# Minibinder substitutions against a pectinesterase inhibitor domain

The target is a pectinesterase inhibitor domain-containing protein from Convolvulaceae.

Target sequence: MAVPRLLSRLPLPIFSLAFALLLRLSDATAQVDPALISRACEYAKGGTTCVAWLQDNEDDAELSGIDRSDPDSIAFFSLKKIEKEAVTVSEAVSAKLSAGTAEDLSPVTQQGLAECKDHYVPAVDLIEEAVDSLAGKAYPDAMKFLKASTLDLVACQKSLAKLGTDKKDTKADAHATDAINRRDLLASHVALAQSILEFAASGGGAAASVAAPPS

Starting binder sequence: SGATPAEIKAMIGEIREAYYAVLKAREAGLSREAAEFENRLIRRLRRLRDSIGEPNSSALRVMEVLANLFKGGGLDPEAIRLAREAIEKLRS

This is the structural model for those sequences.
């Protein structure tokens, strides 16, 4: 019927992969290098906002387990953050279109929010492809997937810009403003993630000209 | 009777992995291995094309990026053609 999920081909019947995973869970403390985070943010020109953003694991179980101890892990962390943020923003926009909330929206506002929401579905999947490309160290491909996701964010922005000219409905204005603010914040974090991915691609921005070995 | 969206996404992931294997083998000068990986890529693209039973906008967007990567990577024209056929089925 359904293609069975790969029955786990566990080659280790004694101290198996499952035992190794249990040890990893019990010892899984993410390694965080604050100085490297600062260097990544200096590269990205993101200032203290970038540093705070990369330091904040949001008390999320998945994010708290991701290292930020080398350029690749910092880039991976940033991509996972924007992936989760995109899902959260998509859900927030969908909630505005829910039956109880949608009754307060004009047809123009409903249409703009619906158009914007439809762009978050492919945007999330494109960010996921960037994550997978980074895991394979295919930095140019990861950058192309991430850039493609920004096109969906721009399309959403255009759908929401139409709403800023209708001043007839104060509740609709508040929902449109919230959607705009959420999209803008996500886009700013995606821009940081793009720069941090470039940082990882360059070997951590300590390019040979700066990272010359100690004398 | 087509594959589910989740199965389509998994097939696209397998295609991406085969593509990276081609590029890595070519970069390393391993022409026999690169040809084997490219044949694998082509088989996976045929399977994807044949598995699409409904439009899927998310998979479409991902495949559009991959098809452009195949062109930039100098992949066999058959891979590019198969990617475009999959794109048409994902759109329609």
């Amino acid at each position: 019927m359904a293609v069975p999920r790969l029955l786990s081909r566990l080659p280790l019947p004694i101290f198996s992969l499952a035992f190794a995973l249990l040890l990893r869970l019990s010892d899984a403390t993410a390694q965080v290098d604050p100085a490297l985070i600062s260097r990544a943010c200096e590269y990205a020109k993101g200032g203290t906002t970038c540093v705070a953003w990369l330091q904040d694991n949001e008390d999320d179980a998945e994010l708290s387990g991701i290292d930020r101890s080398d350029p690749d892990s910092i880039a991976f962390f940033s991509l996972k953050k924007i992936e989760k943020e995109a899902v959260t923003v998509s859900e927030a926009v969908s909630a505005k279109l829910s039956a109880g909330t949608a009754e307060d929206l004009s047809p123009v506002t409903q249409q703009g929010l619906a158009e914007c929401k439809d762009h978050y579905v492919p945007a999330v999947d494109l960010i996921e492809e960037a994550v997978d490309s980074l895991a394979g160290k295919a930095y140019p491909d990861a950058m192309k997937f991430l850039k493609a996701s920004t096109l969906d964010l721009v399309a959403c922005q255009k759908s929401l810009a139409k709403l800023g000219t209708d001043k007839k409905d104060t509740k609709a204005d508040a929902h449109a403003t919230d959607a705009i603010n959420r999209r803008d914040l996500l886009a700013s974090h995606v821009a940081l993630a793009q720069s941090i991915l470039e940082f990882a691609a360059s070997g951590g921005g300590a390019a040979a000209s700066v990272a010359a070995p100690p004398s | 009777s087509g594959a589910t969206p989740a199965e389509i996404k998994a097939m696209i992931g397998e295609i991406r992995e085969a593509y990276y294997a081609v590029l890595k083998a070519r970069e390393a000068g391993l022409s026999r291995e690169a040809a084997e990986f490219e044949n694998r890529l082509i088989r996976r693209l045929r399977r994807l094309r044949d598995s699409i039973g409904e439009p899927n906008s998310s998979a479409l967007r991902v495949m559009e990026v991959l098809a452009n990567l195949f062109k930039g990577g100098g992949l066999d024209p058959e891979a590019i053609r198969l990617a475009r056929e999959a794109i048409e089925k994902l759109r329609s």

Every structure and binding effect described here is a computational prediction, not a measurement.

## Binder helix 3 near target D141 and K144

N68E+G73R greatly raises the predicted affinity of the starting binder. Neither original residue, both in helix 3, holds a steady contact with the target. Now E68 forms a salt bridge with target K144, R73 forms one with target D141, and binder Y19 gains a hydrogen bond to the same aspartate. Matching these neighbouring, opposite charges probably explains the gain, though neither substitution is tested alone. This design becomes the parent sequence, the best so far and the base for further substitutions.

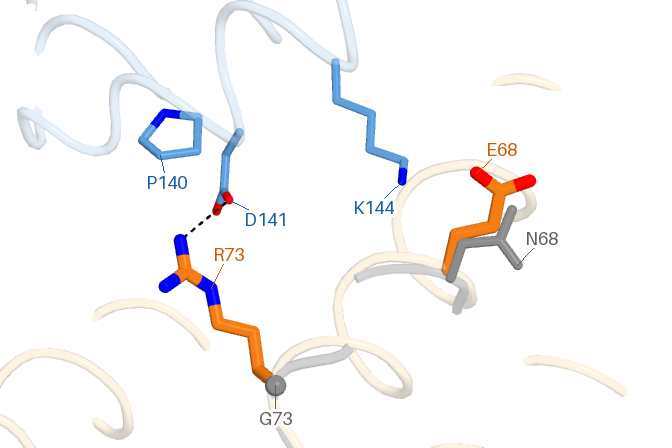
Close-up of N68E+G73R, with old side chains in gray, new ones in orange and target P140, D141 and K144 in blue. Each close-up shows one of several predicted models, with close polar atoms joined by dashes; only those that persist from model to model count as bonds in the text.

The G72D variant is predicted to bind more avidly than the parent sequence. Glycine at this helix 3 position has no lasting target contact, whereas aspartate forms a salt bridge with target K144. The lysine appears able to use another acidic partner alongside binder E68. G72D is carried forward.

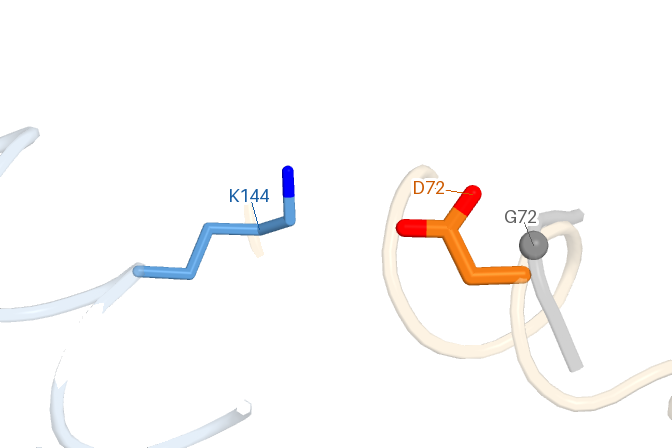
Close-up of G72D with target K144.

## The target's P122 region and binder helices 2 and 4

The binder carrying R61I falls far short of the parent sequence in predicted binding. From helix 3, R61 rests against target P122 and L126, hydrogen bonds to the backbone of A148 and forms a salt bridge with D152. With isoleucine, the binder cannot be placed reliably on the target. A short, nonpolar side chain cannot supply arginine's polar interactions, which is the likely cause. R61 stays.

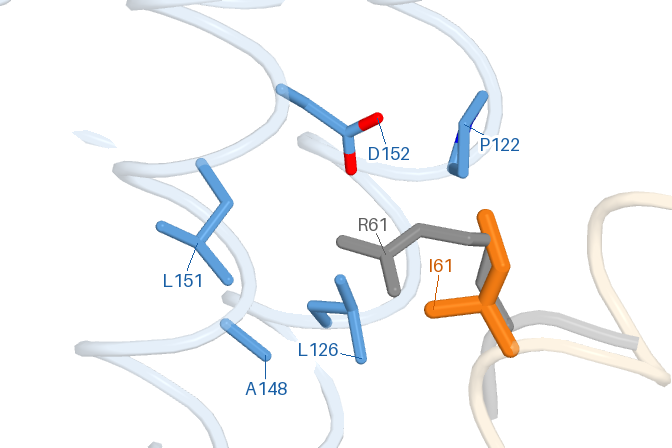
Close-up of R61I with target P122, L126, A148, L151 and D152.

E38M does essentially nothing to modelled binding relative to the parent sequence. Neither glutamate nor methionine engages the target consistently from this helix 2 position, so the lost charge seems unimportant to the interface. Binder Y20 picks up packing against target A138 without evident benefit, and E38M is not kept.

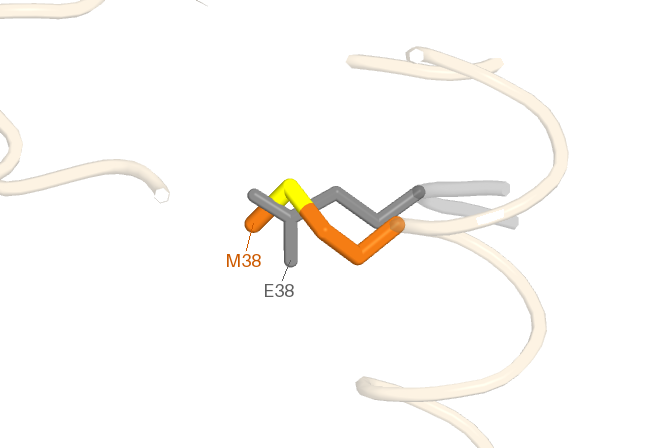
Close-up of E38M, with no target residue near enough to draw.

The S57R variant outperforms the parent sequence in computed binding. Serine at this helix 3 position has no steady partner on the target, while the longer arginine lies against target D118 and P122. The added packing plausibly accounts for the improvement, as no salt bridge to D118 is predicted. S57R joins the parent sequence.

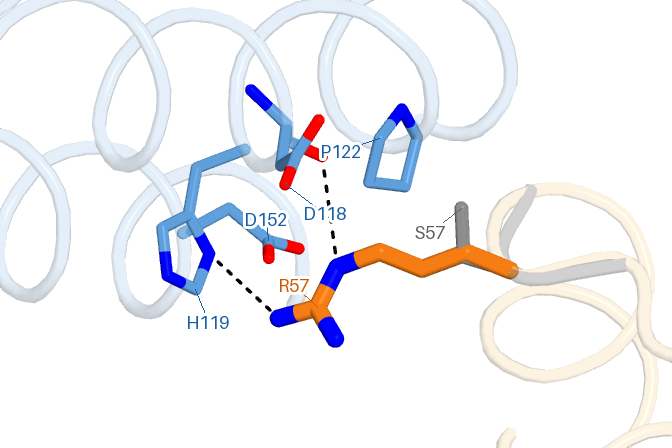
Close-up of S57R, with the old binder laid onto the new pose, showing target D118, H119, P122 and D152.

With I87V, predicted binding holds at about the level of the parent sequence. Position 87 is in helix 4, and neither side chain keeps contact with the target. Elsewhere, binder S58 loses its packing on target V121, and binder V62 its packing on target D125, at no apparent cost. This design is not adopted.

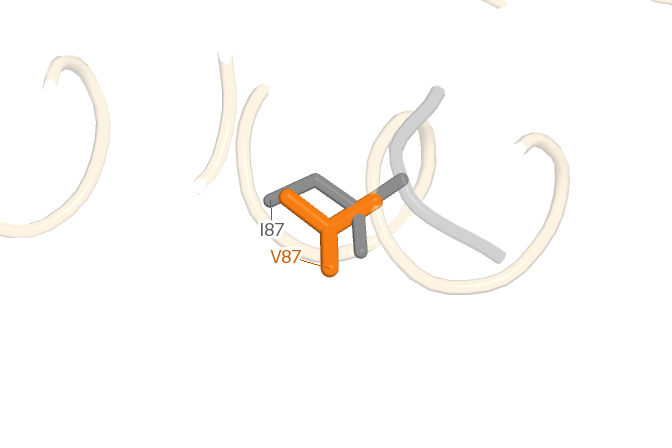
Close-up of I87V, with no target residue near enough to draw.

F37N leaves predicted affinity about unchanged. It replaces an aromatic ring in helix 2 with a small polar amide, and neither makes a persistent target contact, which probably explains the tolerance. Binder R57 also stops packing against target D118. The parent sequence keeps F37.

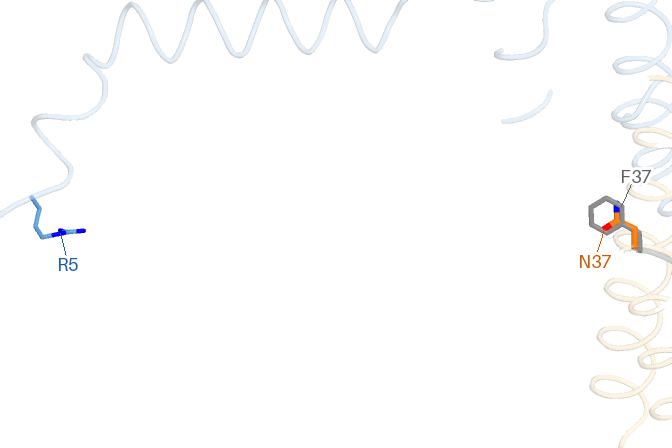
Close-up of F37N with target R5.

The R57Y variant is expected to bind about as well as the parent sequence. Arginine packs against target D118 and P122, and tyrosine against H119 and P122. This suggests that position 57 benefits from a side chain large enough to cover the proline, with or without a positive charge. R57 is retained.

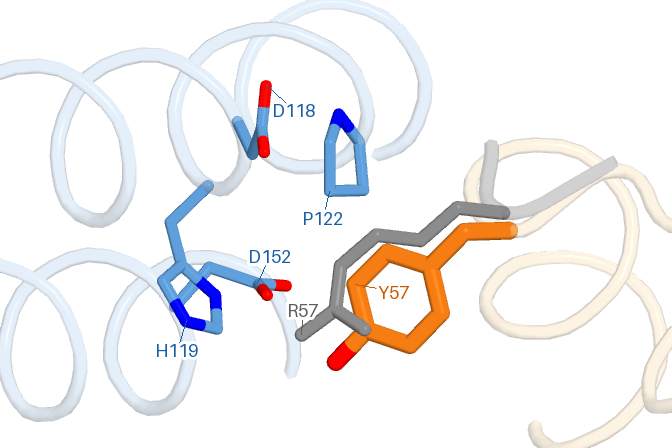
Close-up of R57Y with target D118, H119, P122 and D152.

## Binder helices 1 and 3

The design carrying K24F+F37Y+R73N underperforms the parent sequence in predicted binding. In helix 1, K24 only grazes target G136, and F24 has no steady contact. Position 37 lacks one with either ring. The clearest loss is the salt bridge from R73 to target D141, which neutral N73 does not replace. That is the likeliest cause, although R73N is not tested alone. Binder Y20 gains packing against target A138 and D141 and a hydrogen bond to D141, apparently too little to compensate. None of these substitutions is kept.

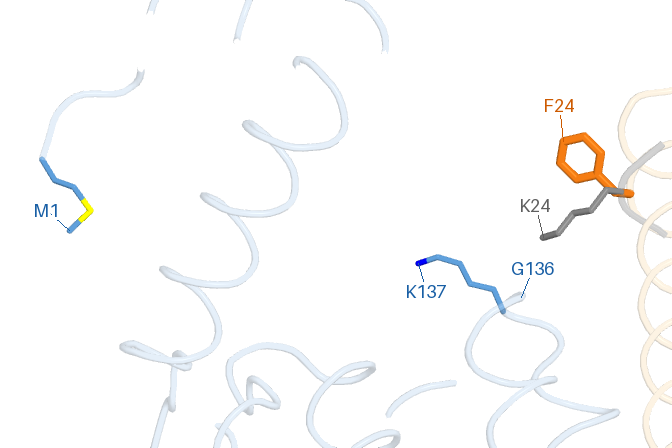
Close-up of K24F with target M1, G136 and K137.

S58A+L66Y+I87V improves modelled binding relative to the parent sequence. In helix 3, A58 preserves serine's packing against target V121 and P122 and trades its hydrogen bond to D125 for packing. Y66 preserves leucine's contact with target F145 and adds both packing and a hydrogen bond with E129, a mixed surface that plausibly suits a ring bearing a hydroxyl. Elsewhere, binder Y20 gains packing against target A138, while binder R16 loses packing against target E129.

V87 still has no steady target contact and made little difference alone, so the gain probably comes from position 58, position 66 or both. All three substitutions enter the parent sequence.

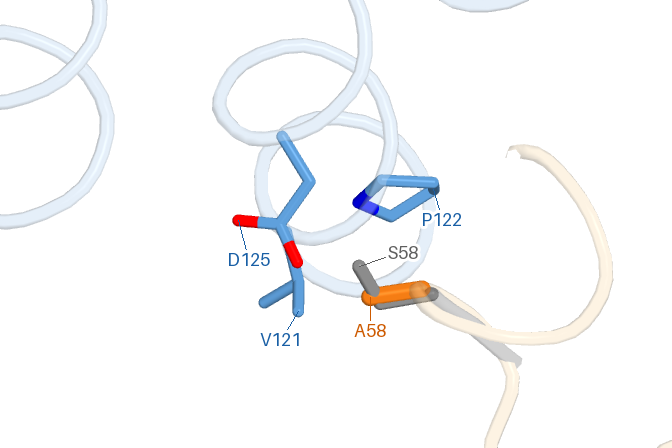
Close-up of S58A with target V121, P122 and D125.

The L23H variant's predicted binding parallels that of the parent sequence. L23 in helix 1 only brushes target D141, and histidine makes no lasting contact, so there seems to be little to lose here. Binder Y20 gains a hydrogen bond to target D141 without changing the outcome. L23 stays.

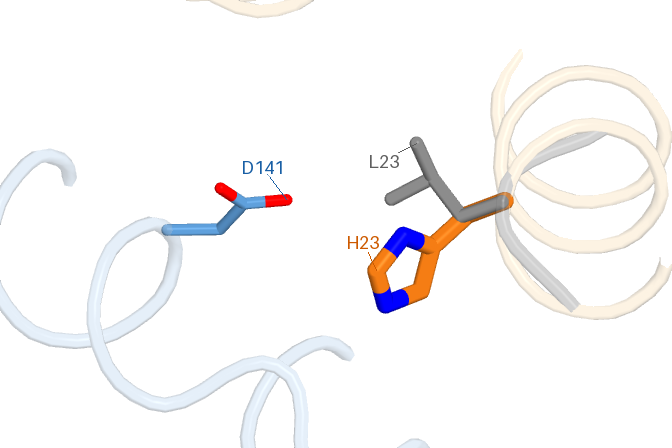
Close-up of L23H with target D141.

## Along the contact face of binder helix 3

With E68D, computed binding holds steady. E68 forms a salt bridge with target K144, whereas the shorter aspartate only packs against it. The bridge appears dispensable in this parent sequence, perhaps because binder D72 also pairs with that lysine. E68D is not carried forward.

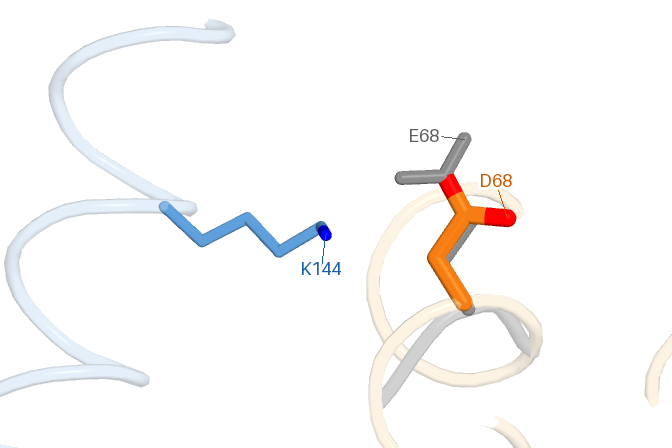
Close-up of E68D with target K144.

L69W sharply lowers predicted affinity. Leucine fits against target D141, K144 and F145, but the tryptophan design yields no dependable bound arrangement. The indole ring may be too bulky for this site, though there are no reliable new contacts to confirm it. The parent sequence keeps L69.

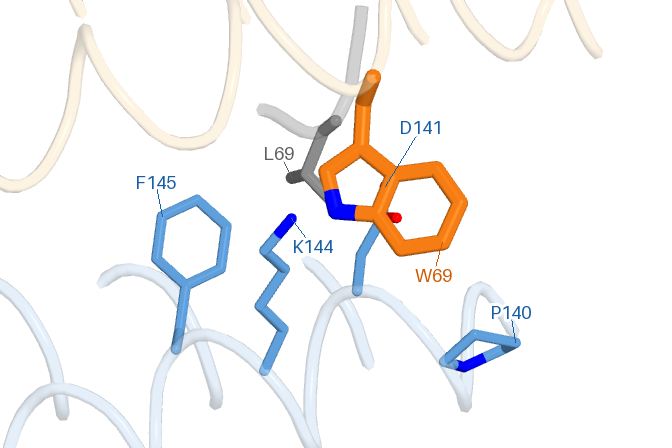
Close-up of L69W with target P140, D141, K144 and F145.

The R57K+R61I+E68N variant is predicted to bind far less avidly than the parent sequence. K57 only skims target D118 and H119, giving up arginine's packing on D118 and P122. I61 still meets target P122 and L126 but loses the hydrogen bond to A148 and the salt bridge to D152. N68 loses the bridge to target K144. The binder also shifts, with A58 and V62 no longer packing on target D125, nor V65 on target K144.

R61I was very damaging alone in an earlier parent sequence and is probably a major cause, which suggests that nonpolar packing is not enough at position 61. The other substitutions may contribute, and none is kept.

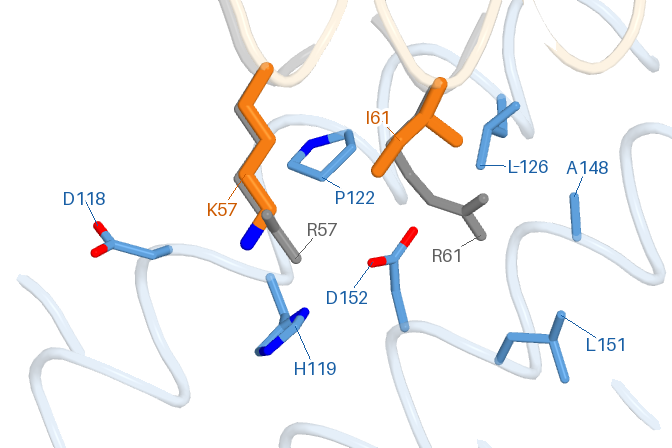
Close-up of R57K+R61I with target D118, H119, P122, L126, A148, L151 and D152.

The binder carrying V65E+Y66E trails the parent sequence by a wide margin in modelled binding. V65 normally sits against target K144 and F145, while Y66 packs against target F145 and E129 and hydrogen bonds to the latter. The variant has no trustworthy placement on the target. Burying charge against F145 and bringing an acid close to E129 are both plausible penalties, but their shares cannot be separated. The design is set aside.

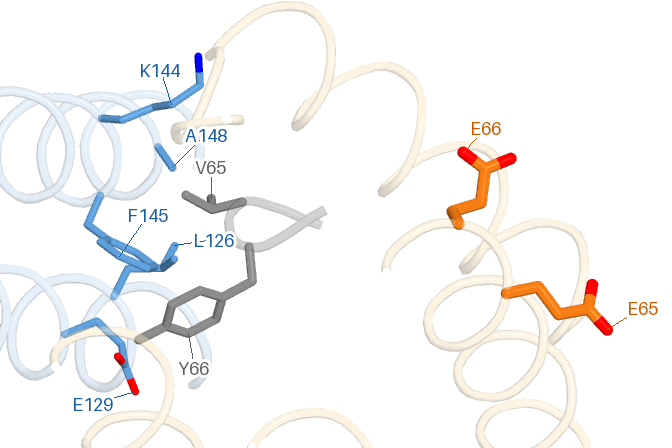
Close-up of V65E+Y66E, with the variant laid onto the earlier design's pose, showing target L126, E129, K144, F145 and A148.

R16A+V62A+L69K greatly reduces predicted binding relative to the parent sequence. R16 in helix 1 forms salt bridges with target E129 and D132, V62 packs against target D125, L126 and E129, and L69 against target D141, K144 and F145. No reliable complex emerges once they are replaced. The alanines presumably remove charge pairing and packing, while lysine puts a positive charge beside target K144. No single substitution can be blamed, and the parent sequence stands.

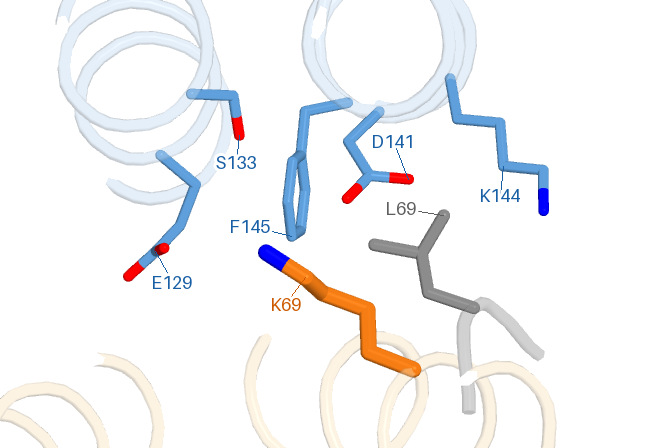
Close-up of L69K with target E129, S133, D141, K144 and F145.

## The whole interface

The best design in the series carries S57R+S58A+L66Y+N68E+G72D+G73R+I87V. Its interface is modelled with confidence, and its predicted binding is far better than that of the starting binder.

Final binder sequence: SGATPAEIKAMIGEIREAYYAVLKAREAGLSREAAEFENRLIRRLRRLRDSIGEPNRAALRVMEVYAELFKDRGLDPEAIRLAREAVEKLRS

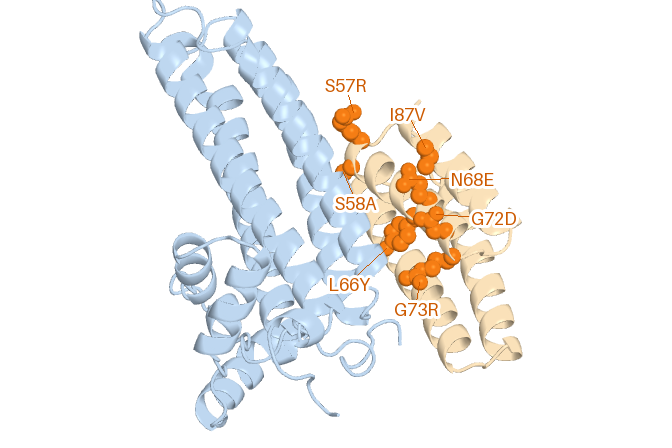
The whole final complex, with the target in pale blue, the binder in pale orange and side chains that differ from the start as orange spheres.

The predictions favor a binder whose helix 3 covers the target's nonpolar V121, P122, L126 and F145 and matches the charges around them. Arginine suits position 61, where it combines packing with polar bonds to target A148 and D152. Leucine suits position 69, and a large side chain, arginine or tyrosine, suits position 57. A58, V62, V65 and Y66 complete the packing, although they are tested only in combinations.

Around this core, the favored designs place binder K9 and R16 opposite the target's acidic D125, E128, E129 and D132, binder R73 opposite target D141, and acids at binder positions 68 and 72 opposite target K144. Binder Y19 and Y20 add hydrogen bonds to target D141 and S133, respectively. The roles of these two tyrosines and K9 rest on modelled contacts alone.

The predictions argue against isoleucine at binder position 61 and tryptophan at 69. They also disfavor combinations that put charges at 65, 66 or 69 or remove R16 or R73. The single substitutions tried at binder positions 23, 37, 38 and 87, which have little or no target contact, leave predicted binding about the same.